# Side-chain changes in a minibinder for a glyoxalase family protein

The starting design is a minibinder of 77 residues, modelled against a glyoxalase/bleomycin resistance/dioxygenase family protein from Microbacteriaceae.

Target sequence: MGSPLVSDVAHSGLTVADLDDALELWCAGLGFTLERTFTLDADVTVATTGVQEAVVRAAMVTLGPHRIELLQYDPARTPESVGSPAILGTVHIALTVADIDRALELCAAHGWRPVGAPHRMTEGARAGTRIIYLEGVLGGFLELIAPPQLP

Starting design: MVIDEELSRRLIERARRIFARPGEEFEVVRAKLVRKSEDEYYFVIVYRLRKGNEVRELEVQYSRRTIERVRRRVEAR

Predicted starting complex, target first:
Amino acid sequence: MGSPLVSDVAHSGLTVADLDDALELWCAGLGFTLERTFTLDADVTVATTGVQEAVVRAAMVTLGPHRIELLQYDPARTPESVGSPAILGTVHIALTVADIDRALELCAAHGWRPVGAPHRMTEGARAGTRIIYLEGVLGGFLELIAPPQLP
Amino acid sequence: MVIDEELSRRLIERARRIFARPGEEFEVVRAKLVRKSEDEYYFVIVYRLRKGNEVRELEVQYSRRTIERVRRRVEAR
Repeated sequence: MGSPLVSDVAHSGLTVADLDDALELWCAGLGFTLERTFTLDADVTVATTGVQEAVVRAAMVTLGPHRIELLQYDPARTPESVGSPAILGTVHIALTVADIDRALELCAAHGWRPVGAPHRMTEGARAGTRIIYLEGVLGGFLELIAPPQLP
Repeated sequence: MVIDEELSRRLIERARRIFARPGEEFEVVRAKLVRKSEDEYYFVIVYRLRKGNEVRELEVQYSRRTIERVRRRVEAR
């Protein structure tokens, strides 16, 4: 039996407007650990991403086995609209949190607005779980999931 | 741009607040302004995080925008 073609999900990438501010949210706020930082000059950036005339500052942050790659392109490429999670090709990152109200406050301070109040699931295996999407003021989506608190 | 002692201390304390976890000692190995060109510079901090016998050494760079934001807070006191 041969090895599978894909051996790991190395990370999820998230493009941010300001890497320093993102690290404050993800590390100080959300408890991720900084693993490393790096930069890509313009030649490497175009060769690997197709994006012309930009440099990248990046950081890898981790929580357990999961890695998030935060990337800041300079100059920034701001979308014309924030979009919708229903648009084909949209991806998001979901975070399990113990205190969804506190997480909402932290994320909002860093430009991640909830699309509404957290919704409590009422039936099935997820009964009692609270869920809400966050929309980045400059685009992108996160999801907060708070399982019911066990006695 | 000249970074005085107070600004350097504030930038280092920012890194401690963001990257050190409970129980970790934060130790600065070196911190200085690194100028790439007349208009491009970073404040680079190389630091160690120590918890018991485990030591990690990392490097972060603060952008011009972040340096200037912190500088304005120092000057507004």

The binder's first helix lies against a target helix bearing Leu23, Glu24 and Cys27, and the loop that follows reaches target Gly31 and Phe32. Its third strand forms backbone hydrogen bonds with target Thr37 and Arg57, while the next loop and second helix meet the acidic target residues Asp18, Asp20 and Asp21.

All structures and effects described here are computational predictions, assessed at the interface, rather than measurements. Each mutant is compared with the template, the best design up to that point.

## 1. F19E

By the model's reckoning, the F19E mutant is a weaker binder than the starting design. Phe19, on the binder's first helix, rests against target Leu23, Cys27 and Leu34, whereas the mutant cannot be placed reliably. A carboxylate is costly to remove from water and presumably gains little in return from this nonpolar patch. Phenylalanine stays.

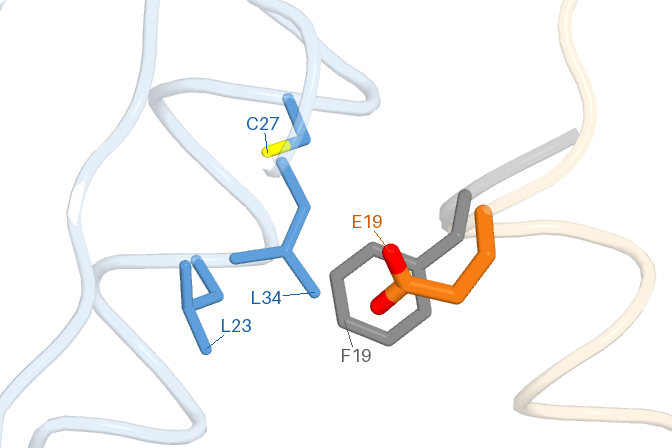
F19E is laid onto the template's pose beside target Leu23, Cys27 and Leu34, with the old side chain gray, the new one orange and target residues blue. Dashes in these pictures mark polar contacts in a single prediction; a bond that most other predictions lack is treated as absent in the text.

## 2. R21Q, Y42R and Y62R

With R21Q, Y42R and Y62R present together, the binder's hold on the target is predicted to loosen. In the template, loop residue Arg21 hydrogen-bonds to the backbone of target Cys27 and Phe32 and lies against Gly31. Binder Tyr42, on the second strand, has no persistent contact, and Tyr62, on the third, only grazes target Asp20. The mutant's placement is uncertain, and the loss cannot be assigned to any single change. None is kept.

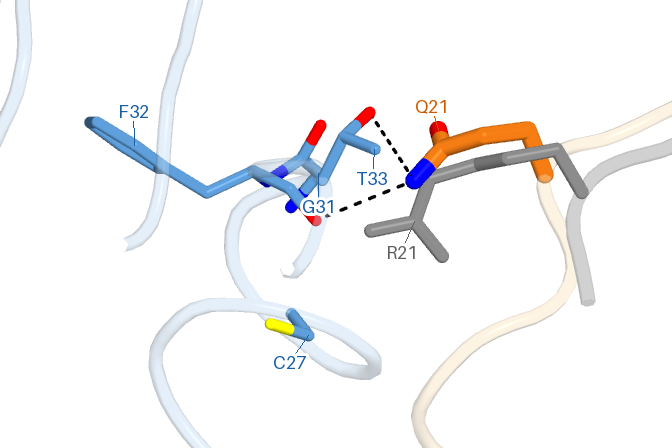
R21Q is shown with target Cys27, Gly31, Phe32 and Thr33.

## 3. R65Y

In computed binding, the R65Y mutant underperforms the template. Arg65, on the binder's second helix, forms a salt bridge with target Asp18. The mutant yields no dependable bound structure, but a neutral tyrosine could not preserve that charge pairing, which may account for the decline. Arginine is retained.

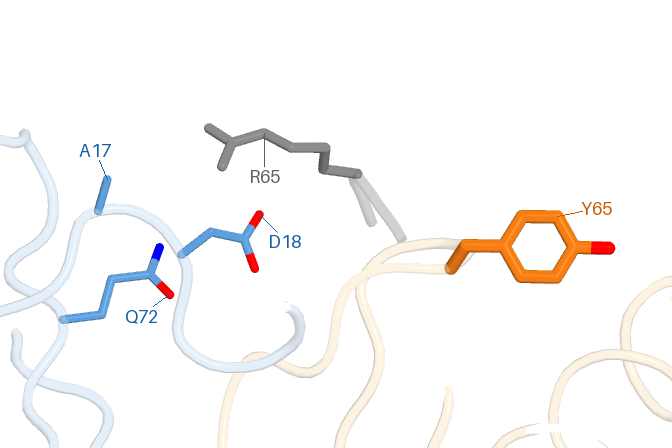
R65Y is overlaid on the template's pose, with target Ala17, Asp18 and Gln72.

## 4. R21K

After R21K, the binder is expected to bind more tightly. The loop arginine donates hydrogen bonds to the backbone of target Cys27 and Phe32; lysine instead bonds to that of Gly31 and Phe32 and rests on target Thr33. The positive charge is conserved, so the gain may reflect a better fit of the compact ammonium group among these carbonyls. This mutant becomes the template.

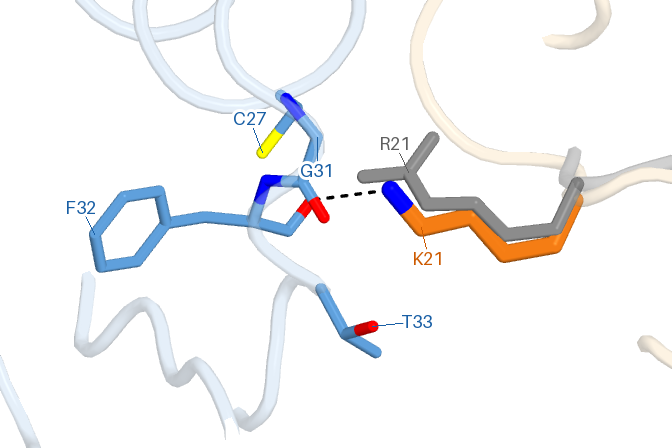
R21K is shown beside target Cys27, Gly31, Phe32 and Thr33.

## 5. L58V

Per the model, L58V probably enhances recognition of the target. In the current template, Leu58 on the third strand only brushes target Leu34, Glu35 and Arg36. Valine settles against Leu34, and binder Val60 now does so too. A shorter, beta-branched residue suits a strand and plausibly lets this segment sit closer. The change is carried forward.

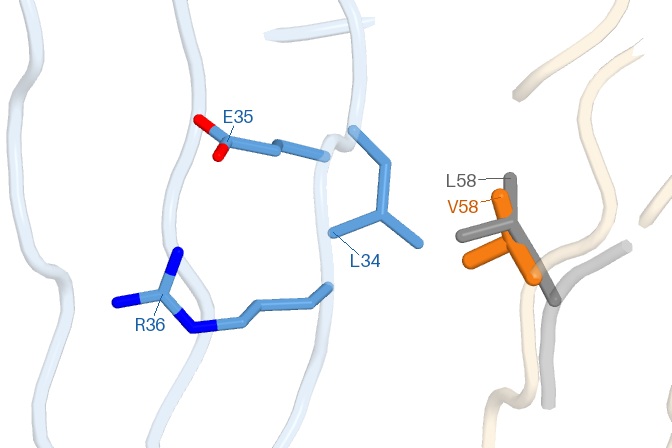
L58V is shown with target Leu34, Glu35 and Arg36.

## 6. I18L

The model rates the I18L mutant a far weaker binder than the template. Ile18, on the binder's first helix, fits against target Glu24 and Ala28, while leucine keeps only the Glu24 contact. Because the side chains are isomers, shape is the likely cause: moving the branch point appears to spoil the fit between the helices. Isoleucine remains.

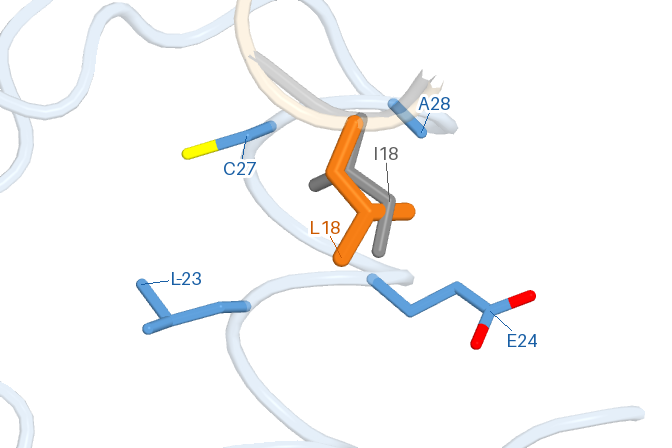
I18L is shown against target Leu23, Glu24, Cys27 and Ala28.

## 7. K21L

With K21L in place, the binder's predicted hold loosens greatly. Binder Lys21 hydrogen-bonds to the backbone of target Gly31 and Phe32 and leans on Thr33; with leucine, no trustworthy arrangement emerges. Leucine offers hydrocarbon surface but neither a charge nor a side-chain donor, which suggests that packing alone does not satisfy this site. The template keeps lysine.

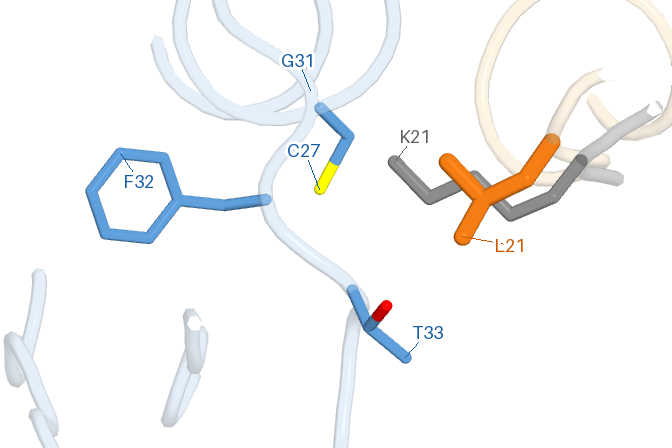
K21L is shown near target Cys27, Gly31, Phe32 and Thr33.

## 8. R14Y

The R14Y mutant's modelled binding falls far short of the template's. Arg14, on the binder's first helix, makes a salt bridge with target Glu24. Tyrosine still hydrogen-bonds to that glutamate and lies against it. Since the contact survives, the positive charge seems to be what matters, and the change is set aside.

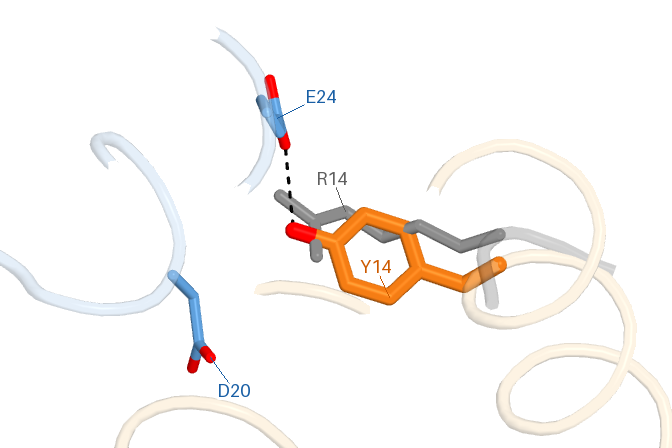
R14Y is shown with target Asp20 and Glu24.

## 9. Y62I

Following Y62I, tighter binding is predicted. At this position on the binder's third strand, tyrosine and isoleucine alike make only glancing contact with target Asp20, so the contacts do not explain the gain. Isoleucine's preference for strands might steady the binder, although this is conjecture. The change joins R21K and L58V in the template.

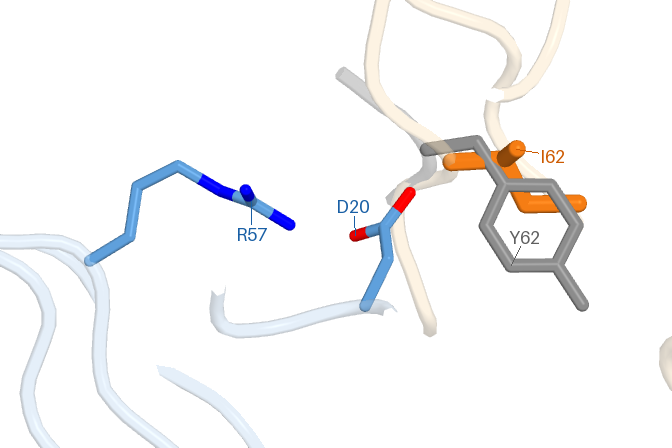
Y62I is shown with target Asp20 and Arg57.

## 10. R17E

According to the model, R17E probably impairs recognition severely. Arg17, on the binder's first helix, pairs with target Glu24 in a salt bridge. Glutamate loses that pairing and merely skims target Ala28. The reversal presumably turns attraction into repulsion, and Arg17 stays in the template.

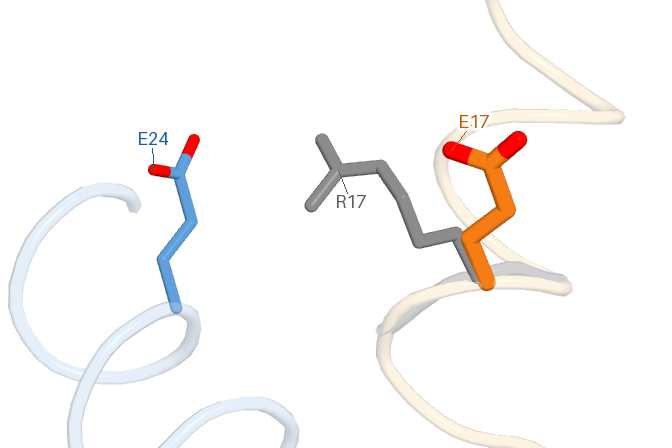
R17E is shown beside target Glu24.

## 11. R56G

By the model's estimate, the R56G mutant is a much weaker binder than the template. Arg56, on the binder's third strand, hydrogen-bonds to the backbone of target Leu34, and the mutant has no well-defined position on the target. Glycine both removes the side chain and makes a strand more flexible, and either effect could contribute. The change is dropped.

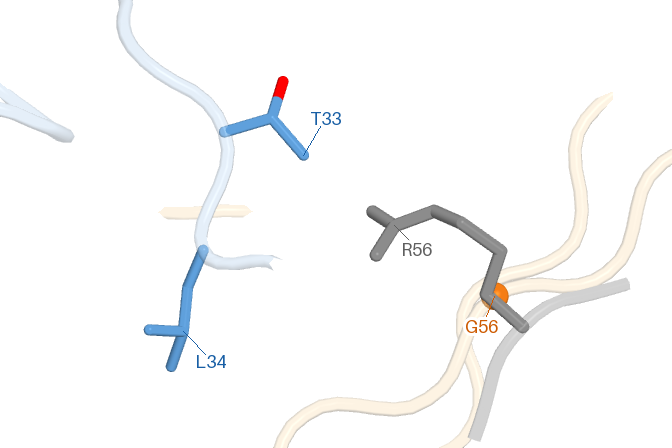
R56G is laid onto the template's pose, with target Thr33 and Leu34.

## 12. R14E

Once R14E is present, the binder's grip is expected to slacken sharply. Glutamate cannot reproduce the salt bridge from binder Arg14 to target Glu24, and the mutant is not docked with any certainty. With both a neutral and an acidic replacement faring badly, the simplest inference is that this position favors a positive charge. Arginine is again retained.

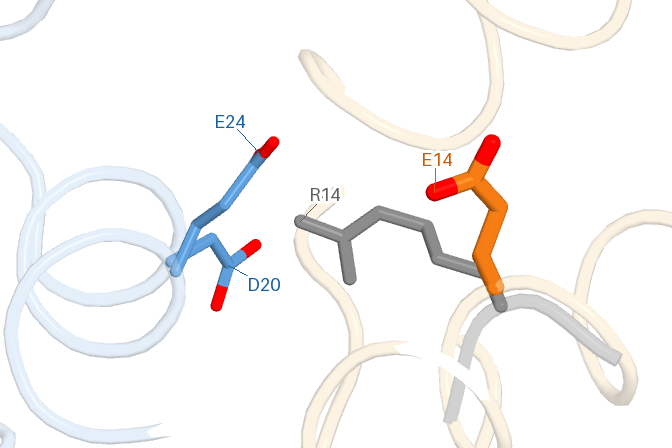
R14E is shown with target Asp20 and Glu24.

## 13. A76R

The A76R mutant underperforms the template in predicted binding. Position 76 lies on the binder's second helix, near the end of the chain, where neither alanine nor arginine makes lasting contact with the target. The contacts therefore offer no explanation. The template is unchanged.

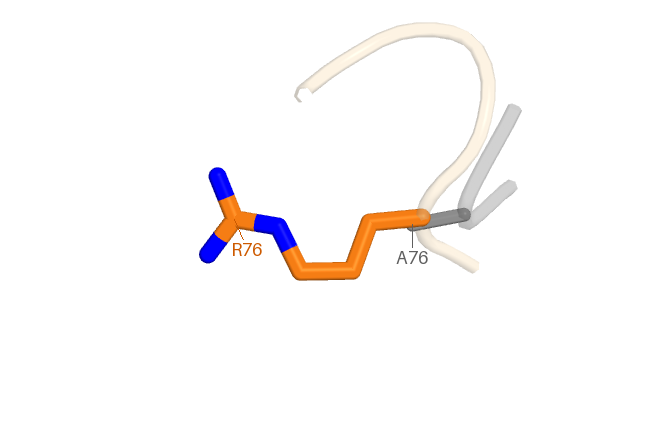
A76R is shown with no target residue close enough to be drawn.

## 14. R10A, S63Q and R73A

After R10A, S63Q and R73A, the modelled binder likely binds more tightly. Binder positions 10 and 73, on the first and second helices, have no consistent target contact before or after. In the binder's loop, Ser63 hydrogen-bonds to target Asp20 through backbone and side chain. Gln63 keeps the backbone bond, rests against Asp20 and adds hydrogen bonds to target Asp18 and Gln72. Nearby, binder Arg65 gains a hydrogen bond to the backbone of target Ala17, and binder Thr66 closes against Asp20.

Glutamine's longer reach is a plausible explanation, but its effect is not separated from that of the alanines. All three changes enter the template.

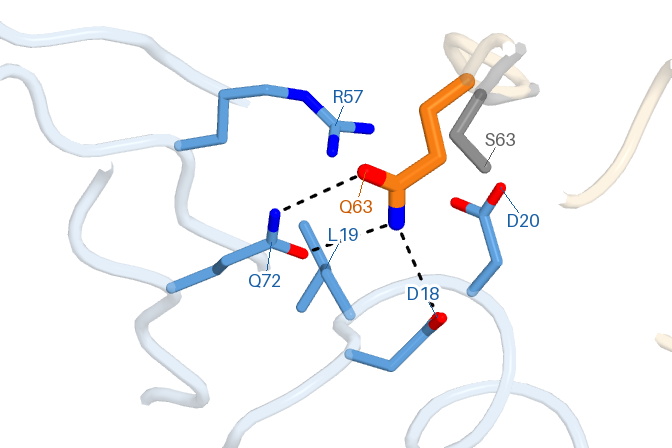
S63Q is shown among target Asp18, Leu19, Asp20, Arg57 and Gln72.

## 15. I62D

Per the model, I62D probably causes a large loss of recognition. Binder Ile62 has only marginal contact with target Asp20, and the mutant's binding geometry is unresolved. Aspartate is a poor strand former and would bring a negative charge near Asp20, so it may do harm even where there is little contact to lose. Isoleucine is kept.

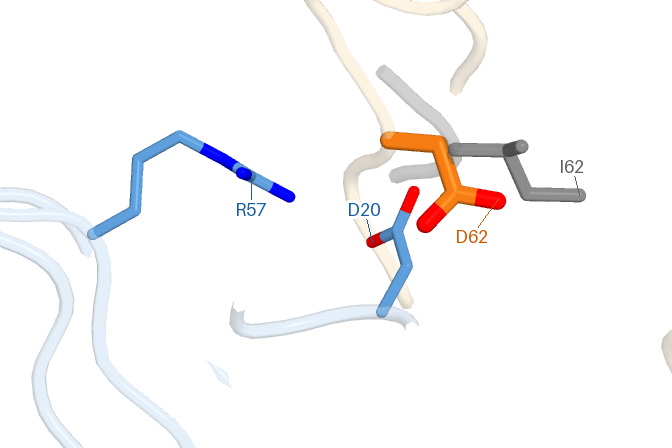
I62D is overlaid on the template's pose, with target Asp20 and Arg57.

## 16. Y47K

The Y47K mutant is computed to be a far weaker binder than the template. Tyr47, on the binder's second strand, scarcely reaches target Leu34, and the mutant cannot be positioned reliably. So light a contact hardly explains so large a loss; perhaps the ring supports the binder's own fold in a way that charged lysine cannot. Tyrosine stays.

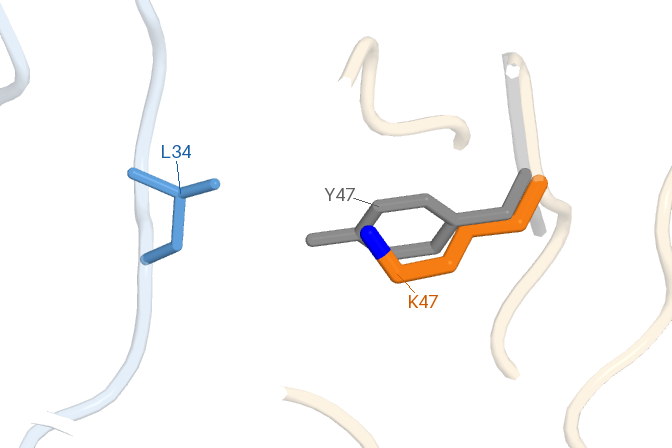
Y47K is laid onto the template's pose beside target Leu34.

## 17. I18L, Q63S and T66F

When I18L, Q63S and T66F are combined, the binder's hold is predicted to loosen greatly. In the template, Ile18 sits against target Glu24 and Ala28, binder Gln63 bonds to target Asp18, Asp20 and Gln72, and Thr66 on the second helix both touches and hydrogen-bonds to Asp20. No convincing complex is obtained for the mutant.

I18L alone is very damaging in an earlier template and might suffice here. Serine also shortens the loop side chain, and phenylalanine lacks threonine's hydroxyl, but their separate costs are unknown. None of these changes is adopted.

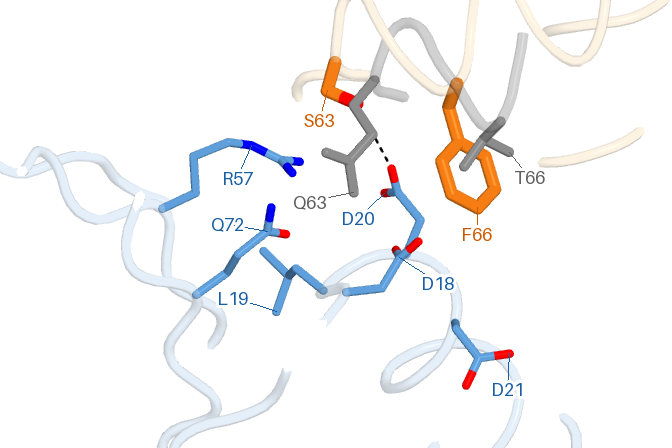
Q63S and T66F are shown with target Asp18, Leu19, Asp20, Asp21, Arg57 and Gln72.

## The resulting design

The best design overall is mutant 14, which carries R10A, R21K, L58V, Y62I, S63Q and R73A. Its predicted binding is far better than that of the starting design, and its interface is modelled with confidence.

Final sequence: MVIDEELSRALIERARRIFAKPGEEFEVVRAKLVRKSEDEYYFVIVYRLRKGNEVREVEVQIQRRTIERVRRAVEAR

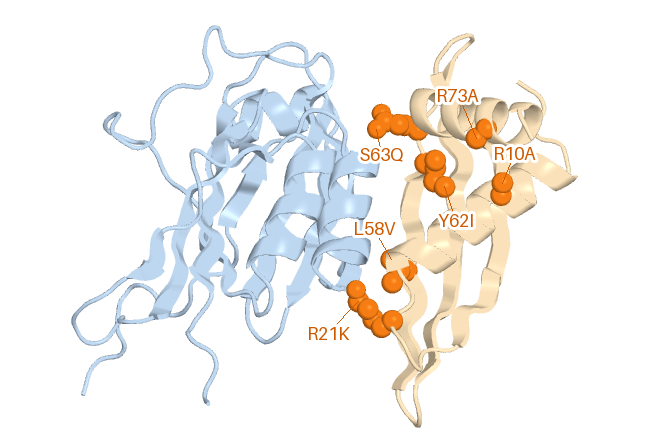
The whole final complex is shown with the target pale blue, the binder pale orange and the side chains that differ from the start as orange spheres.

## What the predictions favor

Opposite the target's acidic residues, the predictions favor positive charges and hydrogen-bond donors. Binder Arg14 and Arg17 pair with target Glu24, binder Arg65 with target Asp18, and binder Thr66 with target Asp20. Binder Gln63 extends this network to target Gln72, though its benefit is seen only alongside other changes. Where the target presents backbone carbonyls, basic side chains are again preferred: lysine over arginine at binder position 21, and arginine at 56.

The nonpolar contacts call for closely fitting shapes. Binder Phe19 covers target Leu23, Cys27 and Leu34, binder Val58 and Val60 also meet Leu34, and binder Ile18 spans target Glu24 and Ala28. Backbone hydrogen bonds from binder Glu59 and Gln61 align the third strand, where isoleucine is the best residue tried at position 62.

The predictions argue against acidic residues at binder positions 14, 17, 19 and 62, tyrosine in place of arginine at 14 or 65, leucine at 18 or 21, and glycine at 56. They also favor keeping binder Tyr47 and Ala76 over the basic replacements tried, so a position with little or no target contact should not be assumed free to vary.